The target was the competence protein ComFB from Anaerovibrio, or possibly one domain of it.

Target sequence: MVLKNYMEDYVVDKIERLAPRYPDCCWCEKCKRDVAILALNHLPAKYASTEKGQVFTRVESMERDNEIEIIKQIAEATNIVRAHPRH

Starting nanobody: QVQLQESGGGLVQAGGSLRLSCAASGGSSVRVVMGWFRQAPGKEREFVAASDAVRRSTYYADSVRGRFTISRDNAKNTVYLEMNSLKPEDTAVYYCAAEEVPLDNPRDESEYAFWGQGTQVTVSS

Backbone model:
């Protein structure tokens, strides 16, 4: 049985895209991970199996309202990390 | 590559109405802040209105409050500006602006990275 939280992939991809908008934040691998962890802990998990559930999770995760919430949590996490980097 | 396309400008008599649209295309990210700025001939570009989808807030310049309404369609990545009770002072090129992240000051044009080409609005007396 294989379960995957697809929110992790979305958050990592969004962090890579949005990082250039925050040049005053450290984006070393540790700080990037800290941003991802903070953001993910404020987002609902999207678990699916690799066989059937991926279709339903992909449809929901393409909604614009979900994307806005992900961007919000990344922005808030980035503000925390840039003020208090732990590297 | 992200592009902003304004539409809906034109010539209208004072007291009339227009609806501007700005669609964002290209890229995969939603534009969480979208706004309108305008520039009259010989003047500096000024803020008109903005919509912040993260904070769920709208912002208006004092000169347009009560007459203009900004709204958005998140599914289409589109922002609208409904302009009522138009005055000759509203004559300007209207520019759409957008950003992928929340802004500290949505009224400040320097905070926006993405801009449209502008659409002319002319209000005759």
């Amino acid at each position: 049985m294989v379960l995957k939280n697809y929110m992790e992939d979305y958050v990592v991809d969004k962090i890579e895209r949005l990082a250039p908008r925050y040049p005053d934040c450290c984006w070393c691998e540790k700080c990037k991970r800290d941003v991802a962890i903070l953001a993910l802990n404020h987002l609902p998990a999207k678990y699916a199996s690799t066989e059937k559930g991926q279709v339903f999770t992909r449809v929901e995760s393409m909604e614009r309202d979900n994307e806005i919430e992900i961007i919000k949590q990344i922005a808030e996490a980035t503000n925390i990390v840039r003020a208090h980097p732990r590297h | 590559q992200v592009q902003l396309q304004e539409s809906g400008g034109g010539l209208v008599q004072a007291g009339g109405s227009l609806r501007l649209s700005c669609a964002a295309s290209g890229g995969s990210s939603v534009r969480v802040v979208m706004g309108w700025f305008r520039q009259a001939p010989g003047k500096e570009r000024e803020f008109v209105a903005a919509s912040d989808a993260v904070r769920r807030s709208t912002y208006y310049a004092d000169s347009v409050r009560g007459r203009f309404t900004i709204s958005r369609d998140n599914a289409k990545n589109t922002v609208y500006l409904e302009m009522n009770s138009l005055k000759p002072e509203d004559t300007a090129v209207y520019y759409c602006a957008a950003e992928e992240v929340p802004l500290d000051n949505p009224r400040d044009e320097s905070e926006y990275a993405f801009w449209g080409q502008g659409t002319q609005v002319t209000v005759s007396s």

The site was mostly helical. It combined the target's basic K14, R17, R21, R64 and K72 and acidic D65 and E67 with nonpolar L18, I68, I71 and A75 and a loop residue, Y22. Numbering runs sequentially along each chain, not by an antibody scheme. All structures and binding effects described here were inferred by computation, and none was measured.

## Mutant 1

The binder substitutions V30->M in CDR1 and V101->P in CDR3 came out behind the starting sequence in the prediction. Methionine lengthened one side chain and proline restricted the backbone, but neither design could be reliably placed on the target, so contacts offered no explanation.

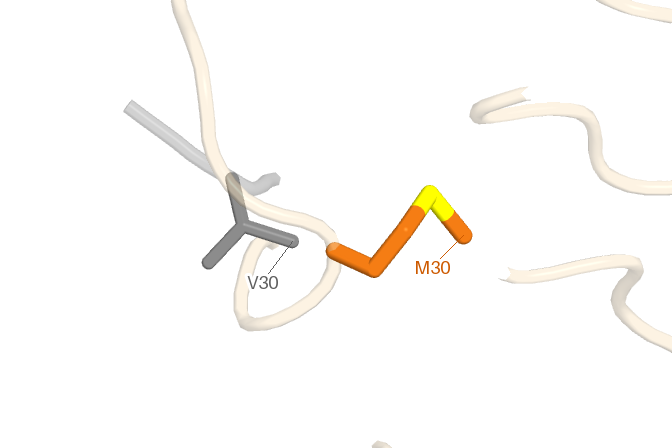
V30->M, with the old binder laid onto the new pose, the old side chain gray and the new orange; target residues, blue elsewhere, are too distant to draw. These views use one predicted model apiece and draw its polar contacts as dashes; only those that persist from model to model count as bonds in the text.

## Mutant 2

With S29->H and V30->K, both in CDR1, computed binding went down. Both side chains grew and lysine added positive charge, although no dependable pose showed what they faced.

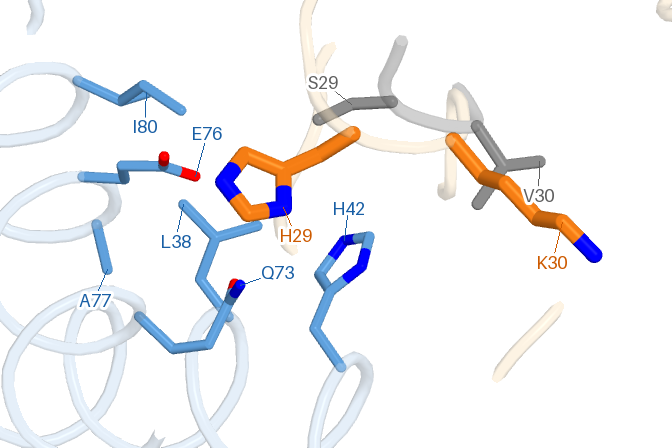
S29->H and V30->K near target L38, H42, Q73, E76, A77 and I80, with the old binder laid onto the new pose.

## Mutant 3

Pairing V32->L in CDR1 with E99->D in CDR3 was inferior by the score. These conservative substitutions enlarged a nonpolar side chain and shortened an acidic one, leaving the binding mode uncertain.

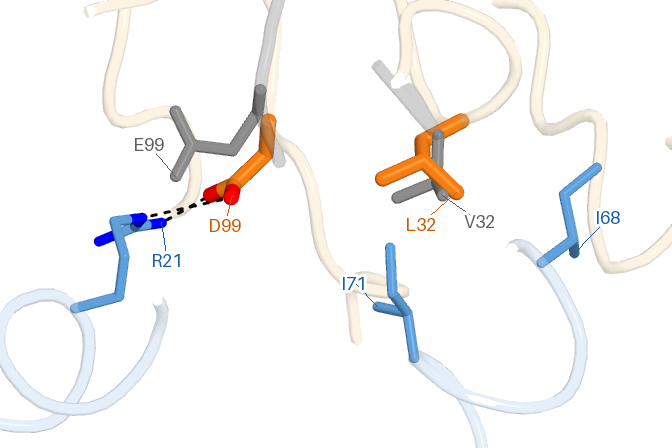
V32->L and E99->D with target R21, I68 and I71.

## Mutant 4

The mutant carrying V30->I in CDR1 and P102->Q in CDR3 was predicted to bind worse. Losing proline may have loosened CDR3, but without a trustworthy pose this remained conjecture.

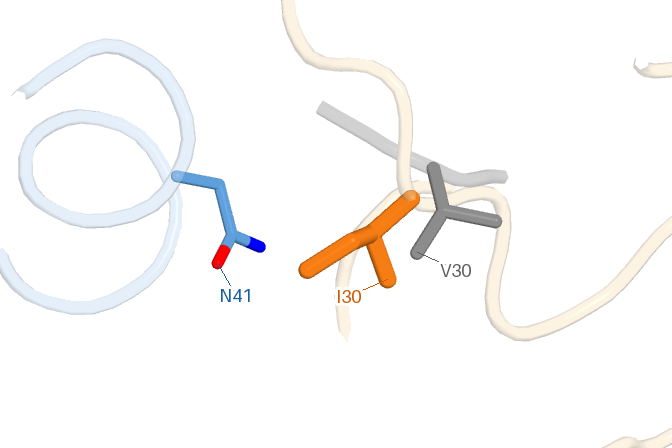
V30->I beside target N41, with the old binder overlaid on the new pose.

## Mutant 5

In CDR1, S29->G and V30->Y were predicted to destabilize the complex. They set a flexible glycine beside a bulky aromatic ring, and no contacts could be assigned with confidence.

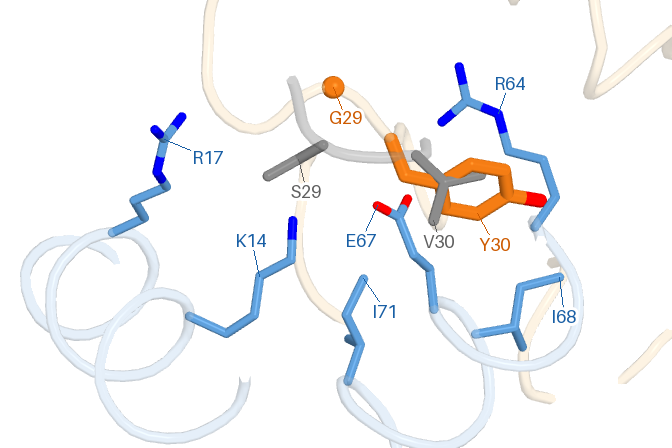
S29->G and V30->Y among target K14, R17, R64, E67, I68 and I71.

## Mutant 6

Computed binding fell with R31->K in CDR1 plus E100->K and P102->M in CDR3. The charge reversal at binder position 100 was the sharpest chemical change, but it was not tested alone and the pose stayed unresolved.

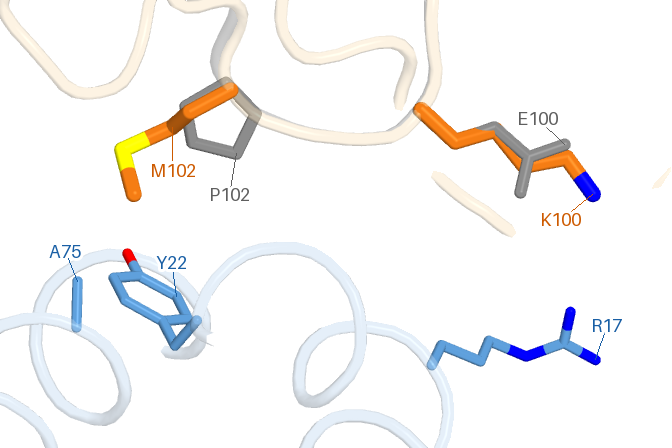
E100->K and P102->M near target R17, Y22 and A75, with the old binder laid onto the new pose.

## Mutant 7

V32->T in CDR1 with E100->R in CDR3 came out behind in the prediction. Threonine added polarity at similar size, while arginine again reversed a negative charge. The placement was too uncertain to show which mattered.

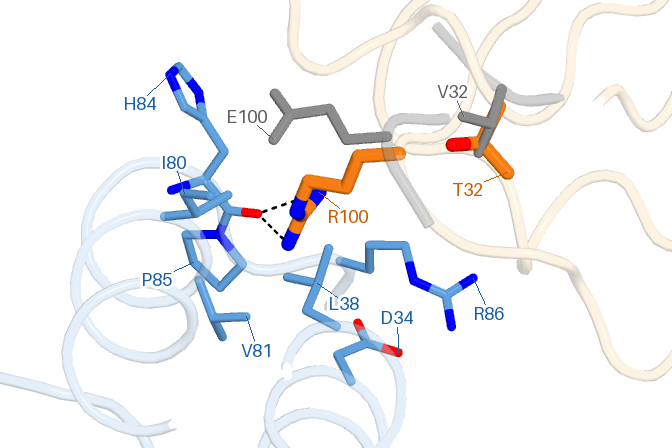
V32->T and E100->R near target D34, L38, I80, V81, H84, P85 and R86, with the old binder overlaid on the new pose.

## Mutant 8

The CDR3 substitutions P102->H and A113->G were inferior by the score, so the starting design remained the parent sequence. Both could have made the loop more flexible, though there were no reliable contacts to interpret.

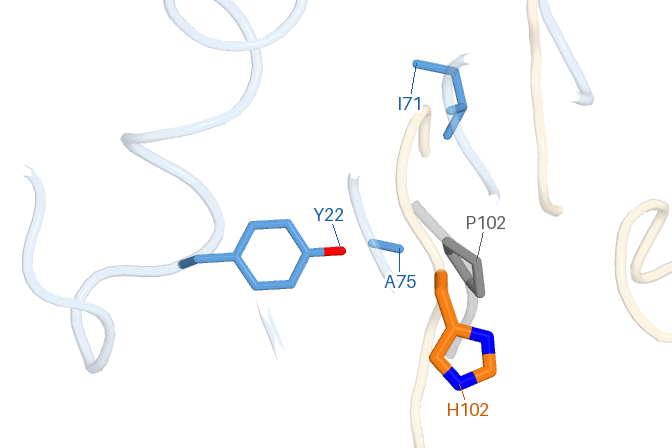
P102->H with target Y22, I71 and A75.

## Mutant 9

S29->D in CDR1 with E99->Q in CDR3 came out ahead in the prediction and became the parent sequence. Where the starting design had no settled placement, this mutant had a credible one. Binder D29 formed salt bridges with target K14 and R17, despite lying close to the like-charged E67. Binder Q99 only grazed target R21.

In effect, a negative charge had left CDR3 and appeared in CDR1, where two basic target residues could share it. That attraction plausibly outweighed the nearby repulsion and anchored the loop, although the two substitutions were not separated.

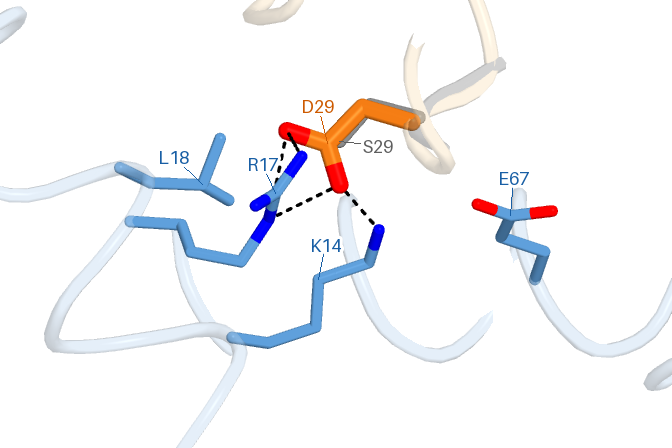
S29->D with target K14, R17, L18 and E67.

## Mutant 10

Combining V30->I in CDR1, S57->R in CDR2 and F114->Y in CDR3 sent computed binding sharply down. In the parent sequence, V30 rested against target R64, E67 and I68 and made a backbone hydrogen bond to E67. Binder S57 had no lasting contact, and F114 merely brushed target R21.

The mutant lost its defined pose. A large, charged arginine in place of serine was the least conservative change, but the contacts did not identify a cause.

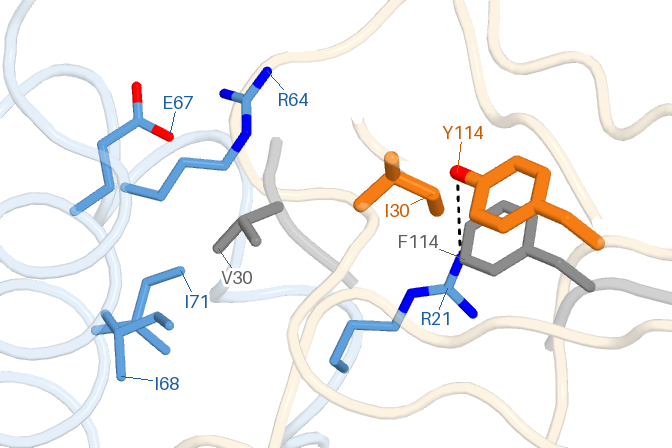
V30->I and F114->Y with target R21, R64, E67, I68 and I71.

## Mutant 11

With D29->I in CDR1 and E111->G in CDR3, the nanobody was predicted to bind far worse. Isoleucine could not replace the salt bridges from binder D29 to target K14 and R17, and no reliable pose remained. Since binder E111 had made no persistent contact, losing the aspartate was the likelier cause, though glycine could also have unsettled CDR3.

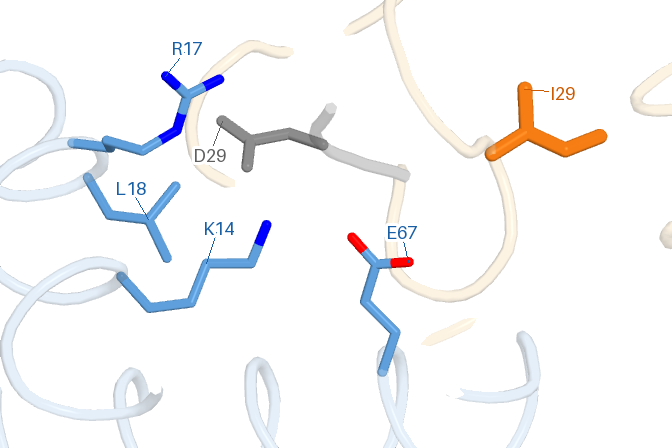
D29->I near target K14, R17, L18 and E67, with the mutant laid onto the earlier design's pose.

## Mutant 12

The CDR1 pair S28->F and V30->I was greatly inferior by the score. Binder S28 had lightly touched target R17, R64 and E67, beside V30 and its packing against R64, E67 and I68. The mutant could no longer be placed with confidence. A large nonpolar ring may have suited those charged surroundings poorly, but its effect was not isolated.

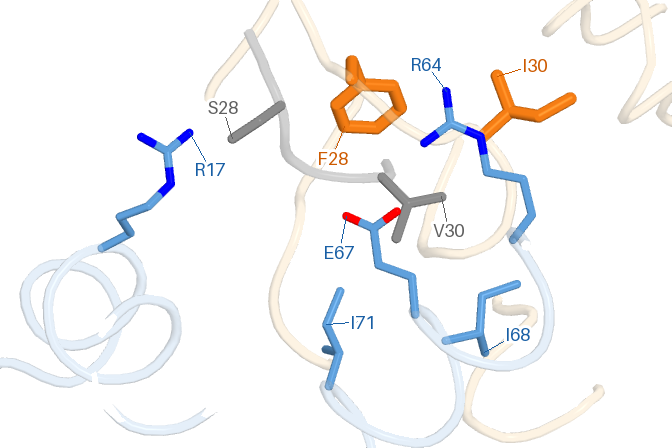
S28->F and V30->I near target R17, R64, E67, I68 and I71, with the mutant laid onto the earlier design's pose.

## Mutant 13

V30->P in CDR1 and E100->N in CDR3 were predicted to destabilize the complex severely. Binder E100 had lain against target L18 and R21 and formed a salt bridge with R21, which the shorter, neutral asparagine could not reproduce. Proline, lacking an amide hydrogen, may also have disrupted the backbone hydrogen bond to target E67. Either loss could explain why the pose became uncertain.

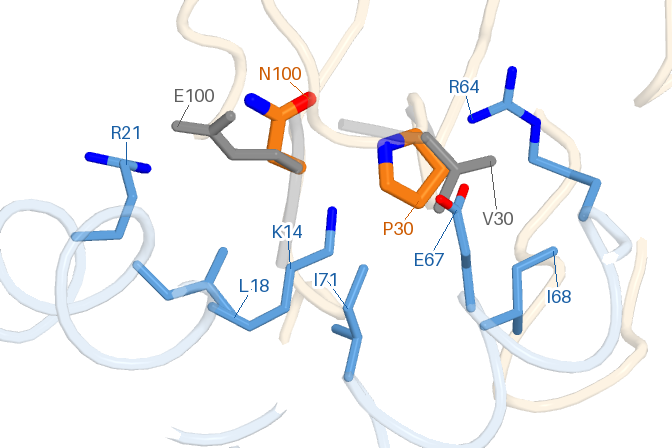
V30->P and E100->N with target K14, L18, R21, R64, E67, I68 and I71.

## Mutant 14

D29->S in CDR1 with Q99->A in CDR3 came out far behind in the prediction. Restoring serine removed the charge that had paired with target K14 and R17, while alanine cut back a side chain only marginally touching target R21. Again no dependable pose survived, supporting the inference that binder position 29 needed an acid and that a small polar group was not enough.

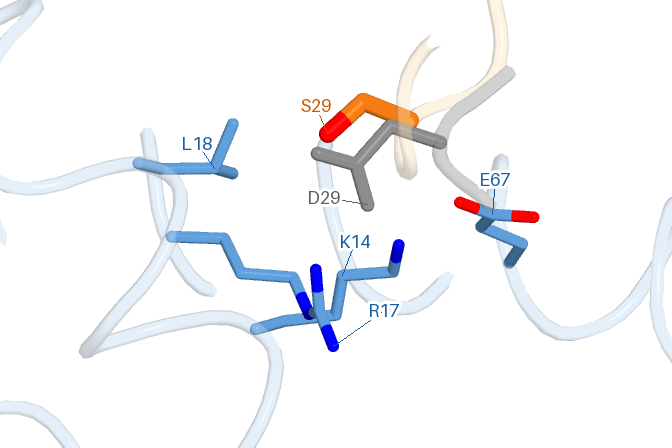
D29->S with target K14, R17, L18 and E67.

## Mutant 15

R31->M in CDR1 and F114->Y in CDR3 sent computed binding sharply up, and both joined the parent sequence. Binder position 31 had no stable target contact before or after. Where F114 had only brushed target R21, however, Y114 formed a hydrogen bond to it, and binder Q99 gained one to the same arginine.

The tyrosine hydroxyl plausibly helped organize a polar network around target R21, although an indirect contribution from methionine could not be excluded. Mutant 10 had also carried F114->Y, so any benefit evidently depended on the accompanying substitutions.

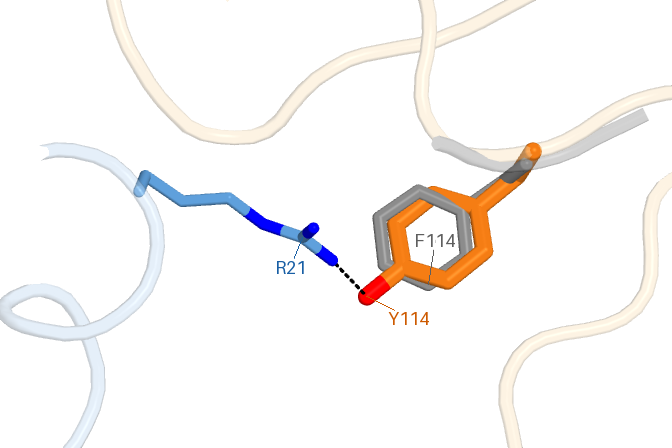
F114->Y with target R21.

## Mutant 16

The combination of V30->I in CDR1, R55->S in CDR2 and E111->R in CDR3 was superior by the score and was kept. Like valine before it, binder I30 nestled against target R64, E67 and I68 and retained the backbone hydrogen bond to E67. Binder positions 55 and 111 made no consistent contact in either design.

These unchanged contacts did not explain the gain. Isoleucine might have filled the space more fully, but it had also appeared in mutants 4, 10 and 12, all predicted to bind worse, so it could not take the credit alone.

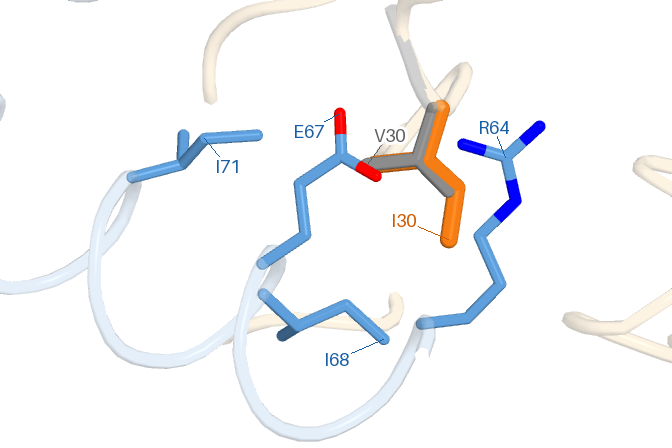
V30->I with target R64, E67, I68 and I71.

## The resulting design

Mutant 16 was the best design overall, predicted to bind far better than the start, with moderate confidence in its modelled interface. It carried S29->D, V30->I, R31->M, R55->S, E99->Q, E111->R and F114->Y.

Final sequence: QVQLQESGGGLVQAGGSLRLSCAASGGSDIMVVMGWFRQAPGKEREFVAASDAVSRSTYYADSVRGRFTISRDNAKNTVYLEMNSLKPEDTAVYYCAAQEVPLDNPRDESRYAYWGQGTQVTVSS

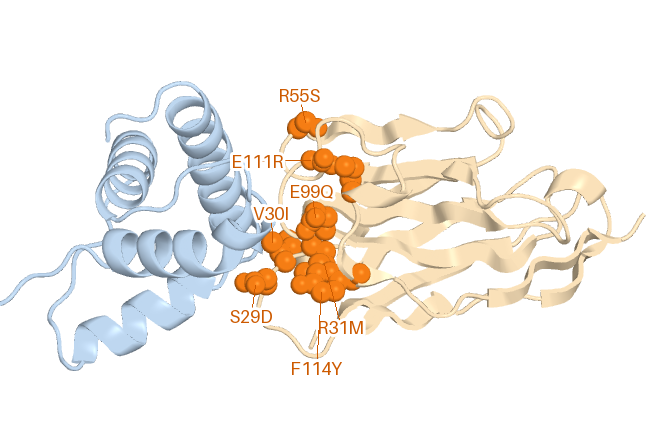
The whole final complex, with the target pale blue, the binder pale orange and side chains that differ from the start as orange spheres.

The predictions favored a binder that engaged two basic patches. At the first, an acid at binder position 29 paired with target K14 and R17, while the small, polar binder S28 made a hydrogen bond to target R17 and a backbone hydrogen bond to R64. At the second, target R21 was held by an acid at binder position 100 and hydrogen-bonding side chains at 99 and 114, here glutamine and tyrosine.

Mostly nonpolar packing completed the modelled interface. A branched aliphatic residue at binder position 30 met target R64, E67 and I68, with binder A53 and framework N74 also against I68. Binder V32, V54 and P102 met target I71, K72 and A75 respectively, and binder V101 lay against target L18, R21 and Y22.

Because substitutions always came in groups, the cautions remained inferences. The predictions disfavored binders that lost the acid at 29 or 100, placed a bulky aromatic at 28, replaced the proline at 102, or carried proline, methionine, lysine or tyrosine at 30.